The starting design was a 70-residue helical minibinder, modelled against a DUF503 domain-containing protein from Eisenbacteria bacterium. Its second and third helices lay across a largely hydrophobic face of the target's β-sheet and reached the loops at its edge.

Target sequence: MFVGIVRIELHVPGASSLKDKRSVVRSLKDRIRERCSAAVAEVDHQDLWQRCALGVVVVSGTSHHIDELLQSVRQQVYSTPGAELLDWQEQRA

Starting design: MKKRLKKKFKKLYKKYLGDIKVEPDLFKALGKFYEKTVKKFSKIISEEEIEKKFEKILKILKEWLEESKK

Here is the predicted structure of the unmutated complex.
């Protein structure tokens, strides 16, 4: 069993409240969890209106499938209106 | 079966994240993910090996969450 873990730093430039940020971020978290079969957690910037850090975890029987799942997570970020990717740090466990 | 896995996961979670302030649903979300992982892989690898992998996951999350406190 292979494990892929990524720390994603996001900018939410249109957010003018924590509620605005949470709406954008929740939509992204739901899609990552559902479409990439992943666990998702907010790991930093909880009190900032325009910043979010996500921790994402995927598992698979092959290392190649981990690569595909993480690419799928990246595509979910790119397809989310109102969120911009600032940083992407992968680890394997 | 689900009750046994939830109890095992709670022990792992408390060991690494029990003293860290986190989003309200993190325990439940990670617990569901752990249960699904055991169901999928327990015929391929031991539950002990799955637990060791999750221990590494929880360590990494702990490090990230502790960094945010600085």
């Amino acid at each position: 069993m292979f494990v892929g873990i990524v720390r994603i730093e996001l900018h939410v430039p249109g957010a003018s409240s924590l509620k605005d940020k949470r709406s954008v971020v929740r939509s992204l978290k739901d899609r990552i969890r559902e479409r990439c079969s992943a666990a998702v957690a907010e790991v930093d910037h909880q009190d900032l209106w325009q910043r979010c850090a996500l921790g994402v975890v995927v598992v698979s029987g092959t290392s190649h499938h981990i690569d595909e799942l993480l690419q799928s997570v990246r595509q979910q970020v790119y397809s989310t209106p109102g969120a911009e990717l600032l940083d992407w740090q992968e680890q394997r466990a | 079966m689900k009750k046994r896995l939830k109890k095992k996961f709670k022990k792992l979670y408390k060991k690494y994240l029990g003293d860290i302030k986190v989003e309200p649903d993190l325990f439940k979300a990670l617990g569901k993910f752990y249960e699904k992982t055991v169901k999928k892989f327990s015929k391929i690898i031991s539950e002990e090996e799955i637990e060791k992998k999750f221990e590494k996951i929880l360590k990494i999350l702990k490090e990230w969450l502790e960094e945010s406190k600085k």

On the binder's second helix, Phe33 covered a patch of target alanines and valines. Thr37 and Phe41 joined Ile45, from the following loop, and Ile50 and Lys53, from the third helix, around the target's Met1. Further along the third helix, Ile57, Ile60 and Trp64 rested on the strands, while the binder's Glu23 formed a salt bridge with the target's Lys29. All structures and binding outcomes described here came from computational prediction, and none was measured. Each trial made one substitution in the parent sequence, meaning the best design found up to that point.

The first trial changed threonine 37 to serine, where the threonine had rested against the target's Met1. Predicted binding was weaker. Serine still reached Met1, but the binder's Ile45 lost touch with it, and Lys53 lost its hydrogen bond to the backbone of the target's Ala93. A few contacts appeared elsewhere without compensating. The threonine methyl group may have helped to organize the side chains around the methionine.

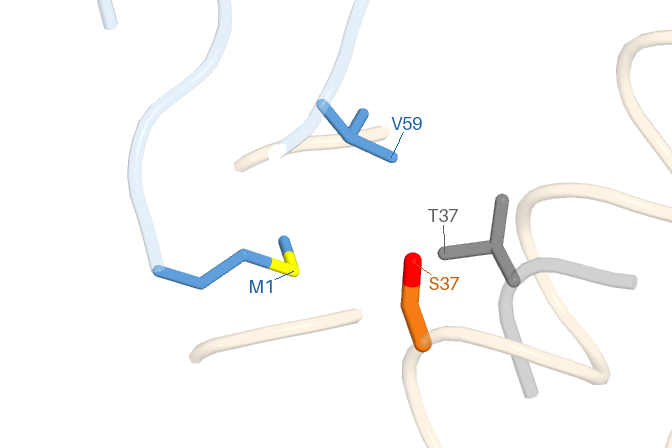
Threonine 37 to serine beside Met1 and Val59, with the old side chain in gray, the new one in orange and target residues in blue. Dashes in these pictures mark polar contacts in a single prediction; the description keeps to bonds found in a majority of the models.

The second trial substituted isoleucine 50 to valine, in a third-helix position that also touched the target's Met1. The substitution was computed to be unfavorable. Valine kept that contact, yet Ile45 again came away from the methionine. Removing a single carbon probably loosened a closely fitted hydrophobic cluster.

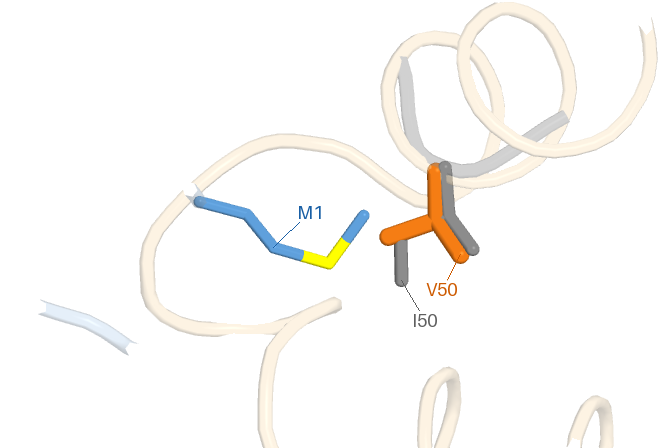
Isoleucine 50 to valine, shown with the target's Met1.

Next came phenylalanine 33 to tyrosine. The original ring lay over the target's Ala38, Ala39, Val57, Val58 and Val59. This was predicted to be tolerated, with no gain, and the parent sequence was kept. Tyrosine preserved the packing and added hydrogen bonds to the backbone of the target's Ser37 and Val59, while the binder's Asp25 took over the Lys29 salt bridge from Glu23. The new hydrogen bonds may only have repaid the cost of taking a hydroxyl group out of water.

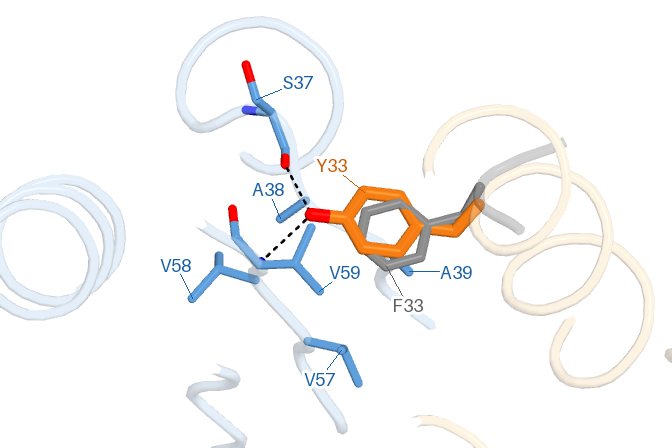
Phenylalanine 33 to tyrosine, with target residues Ser37 to Ala39 and Val57 to Val59.

In the fourth trial the substitution was tryptophan 64 to phenylalanine. From the third helix, the indole had spanned the target's Ile5, Val6, Arg7, Val43 and Gly55. Predicted affinity was essentially unchanged, and tryptophan stayed. The smaller ring held on to Ile5, Val6 and Arg7 only, and the binder's Ser68 gained hydrogen bonds to the target's Arg7 and Asp44. The full breadth of the indole was apparently dispensable.

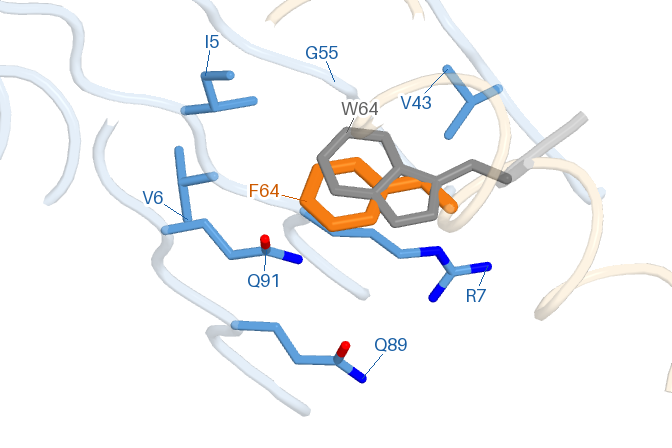
Tryptophan 64 to phenylalanine, with target residues including Ile5, Val6, Arg7, Val43 and Gly55.

Lysine 56, which leaned on Ala93 at the end of the target chain, was then changed to leucine. The computed effect was neutral, so the substitution was not retained. Leucine only grazed Ala93, and a few other contacts faded, including the hydrogen bond from the binder's Lys53 to that residue. Position 56 seemed too peripheral for a hydrophobic side chain to bury much surface.

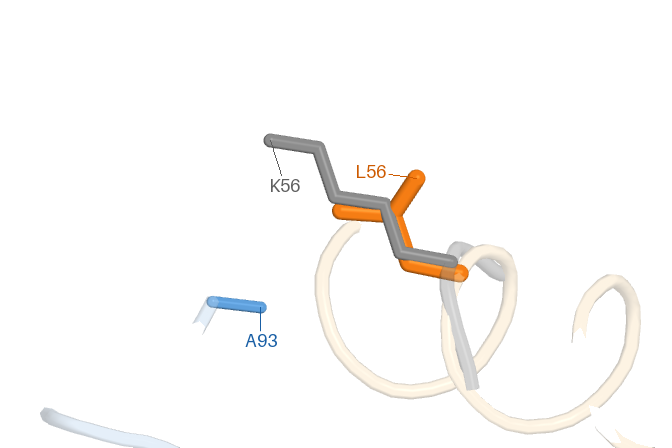
Lysine 56 to leucine, next to the target's Ala93.

The sixth trial converted leucine 61 to phenylalanine, in the third helix, where leucine had made only glancing contact with the target's Val43. The substitution was predicted to be advantageous, and it entered the parent sequence. The ring settled against the target's Val43, Gly55 and Val57. Because glycine has no side chain, it can leave a hollow between neighboring valines on a sheet, and phenylalanine plausibly filled space that leucine could not reach. The Lys29 salt bridge also passed from Glu23 to Asp25, although that exchange had brought no benefit in the third trial.

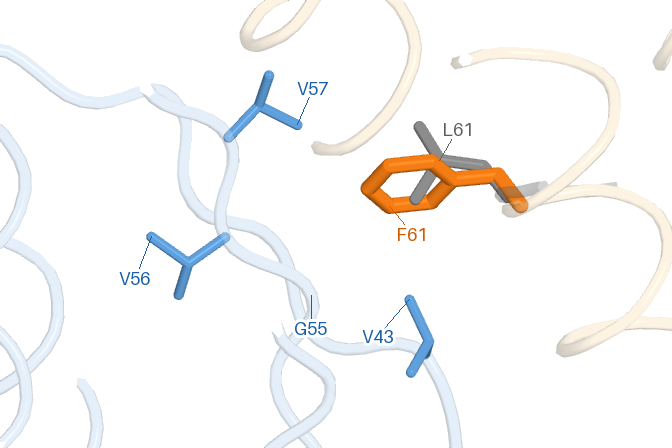
Leucine 61 to phenylalanine, with the target's Val43, Gly55, Val56 and Val57.

On this new background, the seventh trial tested phenylalanine 41 to tyrosine. That second-helix ring touched the target's Met1, Val59 and Ser60. Predicted binding was neither stronger nor weaker, and the parent sequence stood. Tyrosine remained against Met1 and Ser60, gave up Val59 and formed a hydrogen bond to the backbone of Gly61, apparently an even exchange of nonpolar for polar contact.

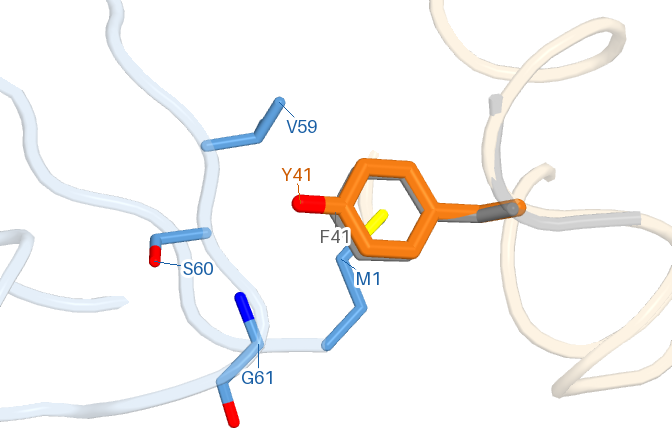
Phenylalanine 41 to tyrosine, with the target's Met1, Val59, Ser60 and Gly61.

The eighth trial changed phenylalanine 33 to lysine, at the ring that still covered the target's Ala38, Ala39 and Val57 to Val59. It was predicted to be tolerated, though it was not adopted. Lysine lay along Ala39 and Val59 and made a hydrogen bond to the backbone of the target's Ser37. Taken with the tyrosine result, this suggested that the site accepted a long nonpolar stem with a polar tip about as readily as a plain aromatic ring.

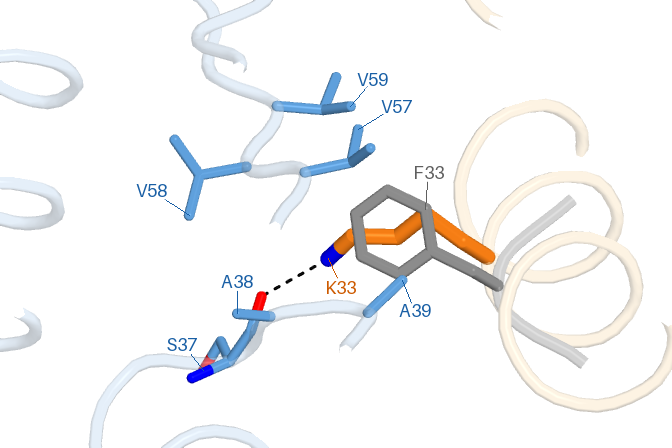
Phenylalanine 33 to lysine, with target residues Ser37 to Ala39 and Val57 to Val59.

The following trial took lysine 56 to arginine, again at the contact with the target's Ala93. Predicted affinity held steady, and lysine was kept. Arginine rested on the same alanine and altered nothing else at the interface. Since leucine had also been neutral, neither charge nor shape appeared to matter much here.

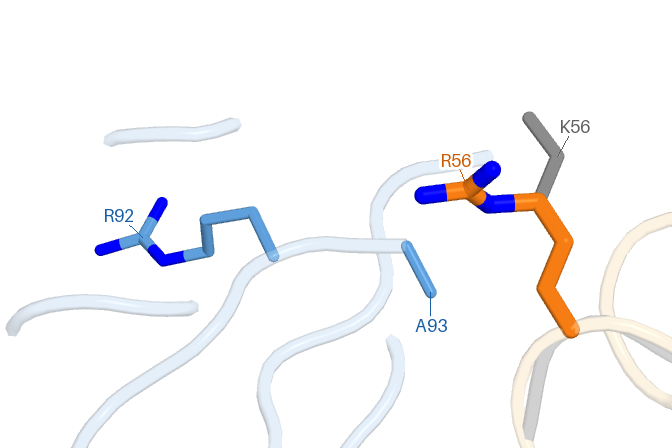
Lysine 56 to arginine, with the target's Arg92 and Ala93.

The tenth trial was glutamate 23 to glycine, in the loop before the binder's second helix. In the current parent sequence this glutamate merely brushed the target's Gln46. The substitution was computed to be neutral and was set aside. Glycine made no lasting contact with the target, but with Asp25 already paired to Lys29 there was probably little to lose.

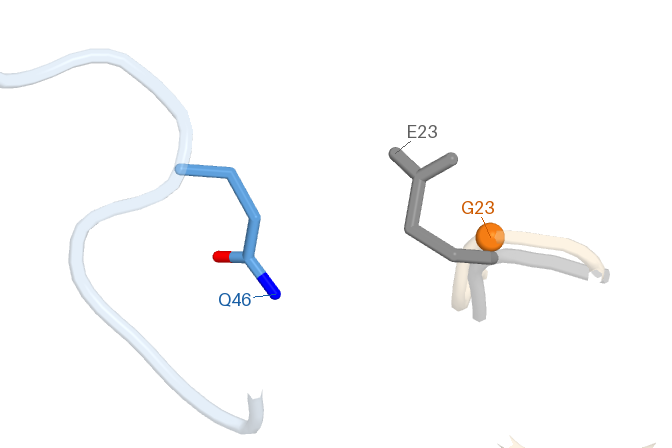
Glutamate 23 to glycine, near the target's Gln46.

Tryptophan 64 to glutamate followed, replacing the ring that lay across the target's Ile5, Val6, Arg7, Val43 and Gly55. This too was predicted to be tolerated, without displacing the parent sequence. Glutamate lost all of that packing and instead formed a hydrogen bond with the target's Gln91, while the binder's Ile57 picked up Ile5. The contacts did not readily explain why so large a loss cost so little. As with phenylalanine, the position appeared less important than its broad footprint implied.

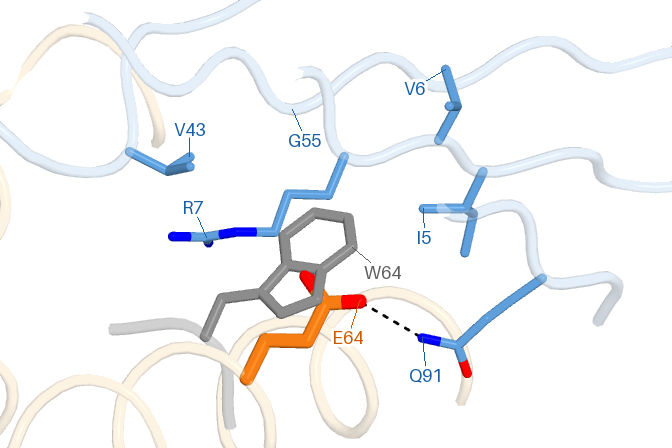
Tryptophan 64 to glutamate, with the target's Ile5, Val6, Arg7, Val43, Gly55 and Gln91.

The twelfth trial changed lysine 53 to methionine. The lysine had run alongside the target's Met1, Val3 and Ala93 and donated a hydrogen bond to the Ala93 backbone. Predicted affinity decreased, and lysine was retained. Methionine kept the nonpolar contacts but could not supply the hydrogen bond, and the binder's Ile50 slipped off Met1. That bond had vanished without penalty in earlier trials, so the likelier causes were the loss of positive charge near the end of the target chain, the disturbance around Met1, or both.

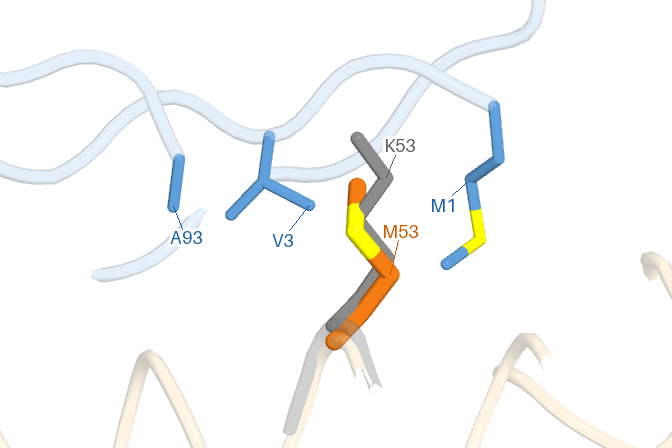
Lysine 53 to methionine, with the target's Met1, Val3 and Ala93.

The next substitution was leucine 26 to tyrosine, early in the second helix, where leucine sat on the target's Ala41. It was computed to be unfavorable and was discarded. Tyrosine kept Ala41, extended to Glu42 and formed a hydrogen bond with that residue's backbone. These added contacts did not account for the outcome, although a bulky polar ring may have been awkward to accommodate against the strand.

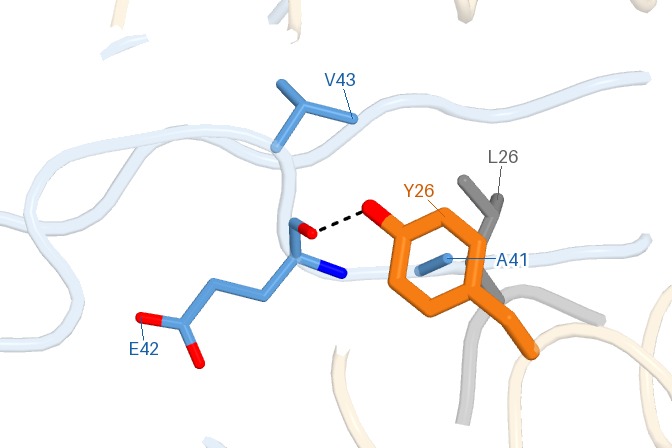
Leucine 26 to tyrosine, with the target's Ala41, Glu42 and Val43.

The fourteenth trial changed isoleucine 57 to tyrosine, in the middle of the third helix, where the side chain met the target's Val3 and Val57. The substitution was predicted to be severely damaging, and isoleucine stayed. Tyrosine kept Val57 but shifted from Val3 to Ile5. The binder's Lys53 no longer lay against the target's Ala93, and the Lys29 salt bridge reverted from Asp25 to Glu23. Such scattered changes suggested that the ring was too large for this hydrophobic site and had nudged the binder out of its seat.

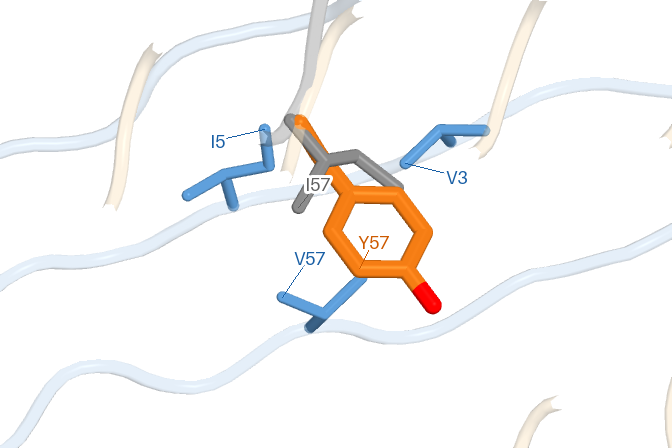
Isoleucine 57 to tyrosine, with the target's Val3, Ile5 and Val57.

Leucine 65 to arginine was tested next, toward the end of the third helix, where leucine touched the target's Val43. Predicted binding was stronger, and the arginine was carried forward alongside Phe61. It made no stable contact with the target, while the binder's Ser68 went from simply touching the target's Asp44 to forming a hydrogen bond with it. The contacts alone left the gain unexplained. With Phe61 already covering Val43, a charged residue may have suited this edge better, perhaps through longer-range attraction to the target's Glu42 and Asp44.

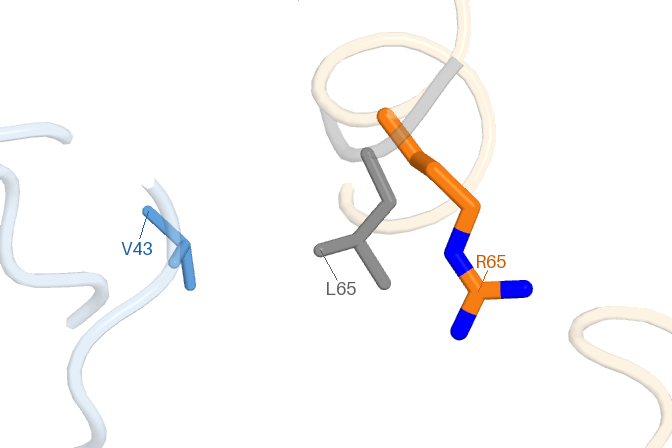
Leucine 65 to arginine, beside the target's Val43.

The sixteenth trial repeated phenylalanine 41 to tyrosine in the updated parent sequence, where the ring touched the target's Met1, Val59, Ser60 and Gly61. Once more the computed effect was neutral, and phenylalanine remained. Tyrosine again held Met1 and Ser60, released Val59 and bonded to the Gly61 backbone, which supported the idea that the two rings were interchangeable here.

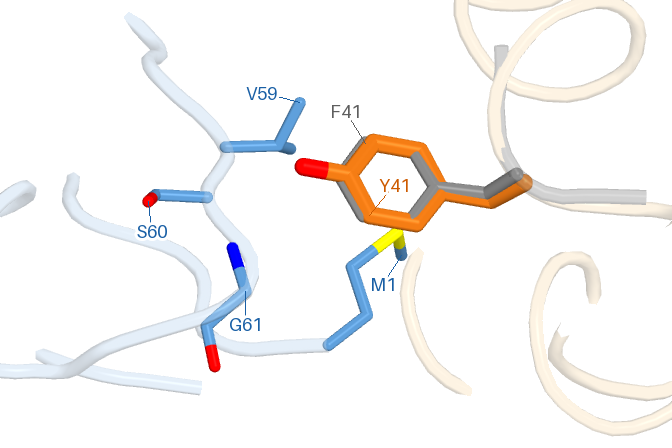
Phenylalanine 41 to tyrosine in the updated parent sequence, with the target's Met1, Val59, Ser60 and Gly61.

The seventeenth trial changed serine 68 to alanine, removing the hydroxyl that bonded to the target's Asp44. It was predicted to be tolerated, and the parent sequence was left as it was. Alanine scarcely reached Asp44. The hydrogen bond therefore seemed to contribute little, making it an unlikely source of the gain seen with Arg65.

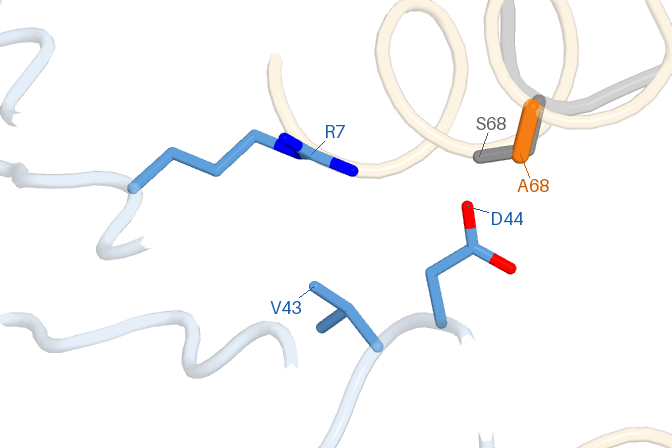
Serine 68 to alanine, with the target's Arg7, Val43 and Asp44.

The best design overall thus carried two substitutions, leucine 61 to phenylalanine and leucine 65 to arginine. Its predicted binding was much stronger than that of the starting design, and its interface was modelled with confidence.

Final design: MKKRLKKKFKKLYKKYLGDIKVEPDLFKALGKFYEKTVKKFSKIISEEEIEKKFEKILKIFKEWREESKK

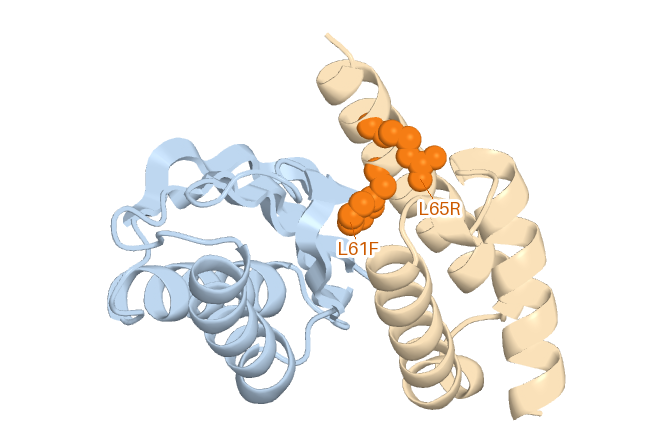
The final complex, with the target in pale blue, the binder in pale orange and the side chains that differ from the start as orange spheres.

Taken together, the predictions favored a binder that fitted nonpolar side chains closely to the target's sheet and around its Met1. They favored phenylalanine at binder position 61, over the target's Val43, Gly55 and Val57, and a compact isoleucine at position 57, against Val3 and Val57. Around Met1 they favored Thr37 and Ile50 at their full size, with either phenylalanine or tyrosine at position 41 and a lysine at position 53 reaching toward Ala93. At the edge of the interface, arginine was preferred to leucine at position 65. Positions 23, 33, 56, 64 and 68 accepted every replacement tried, and added hydrogen bonds did not by themselves improve predicted binding. The changes to avoid were trimming the side chains around Met1, exchanging Lys53 for an uncharged methionine, and placing a bulky tyrosine at position 26 or, above all, at position 57.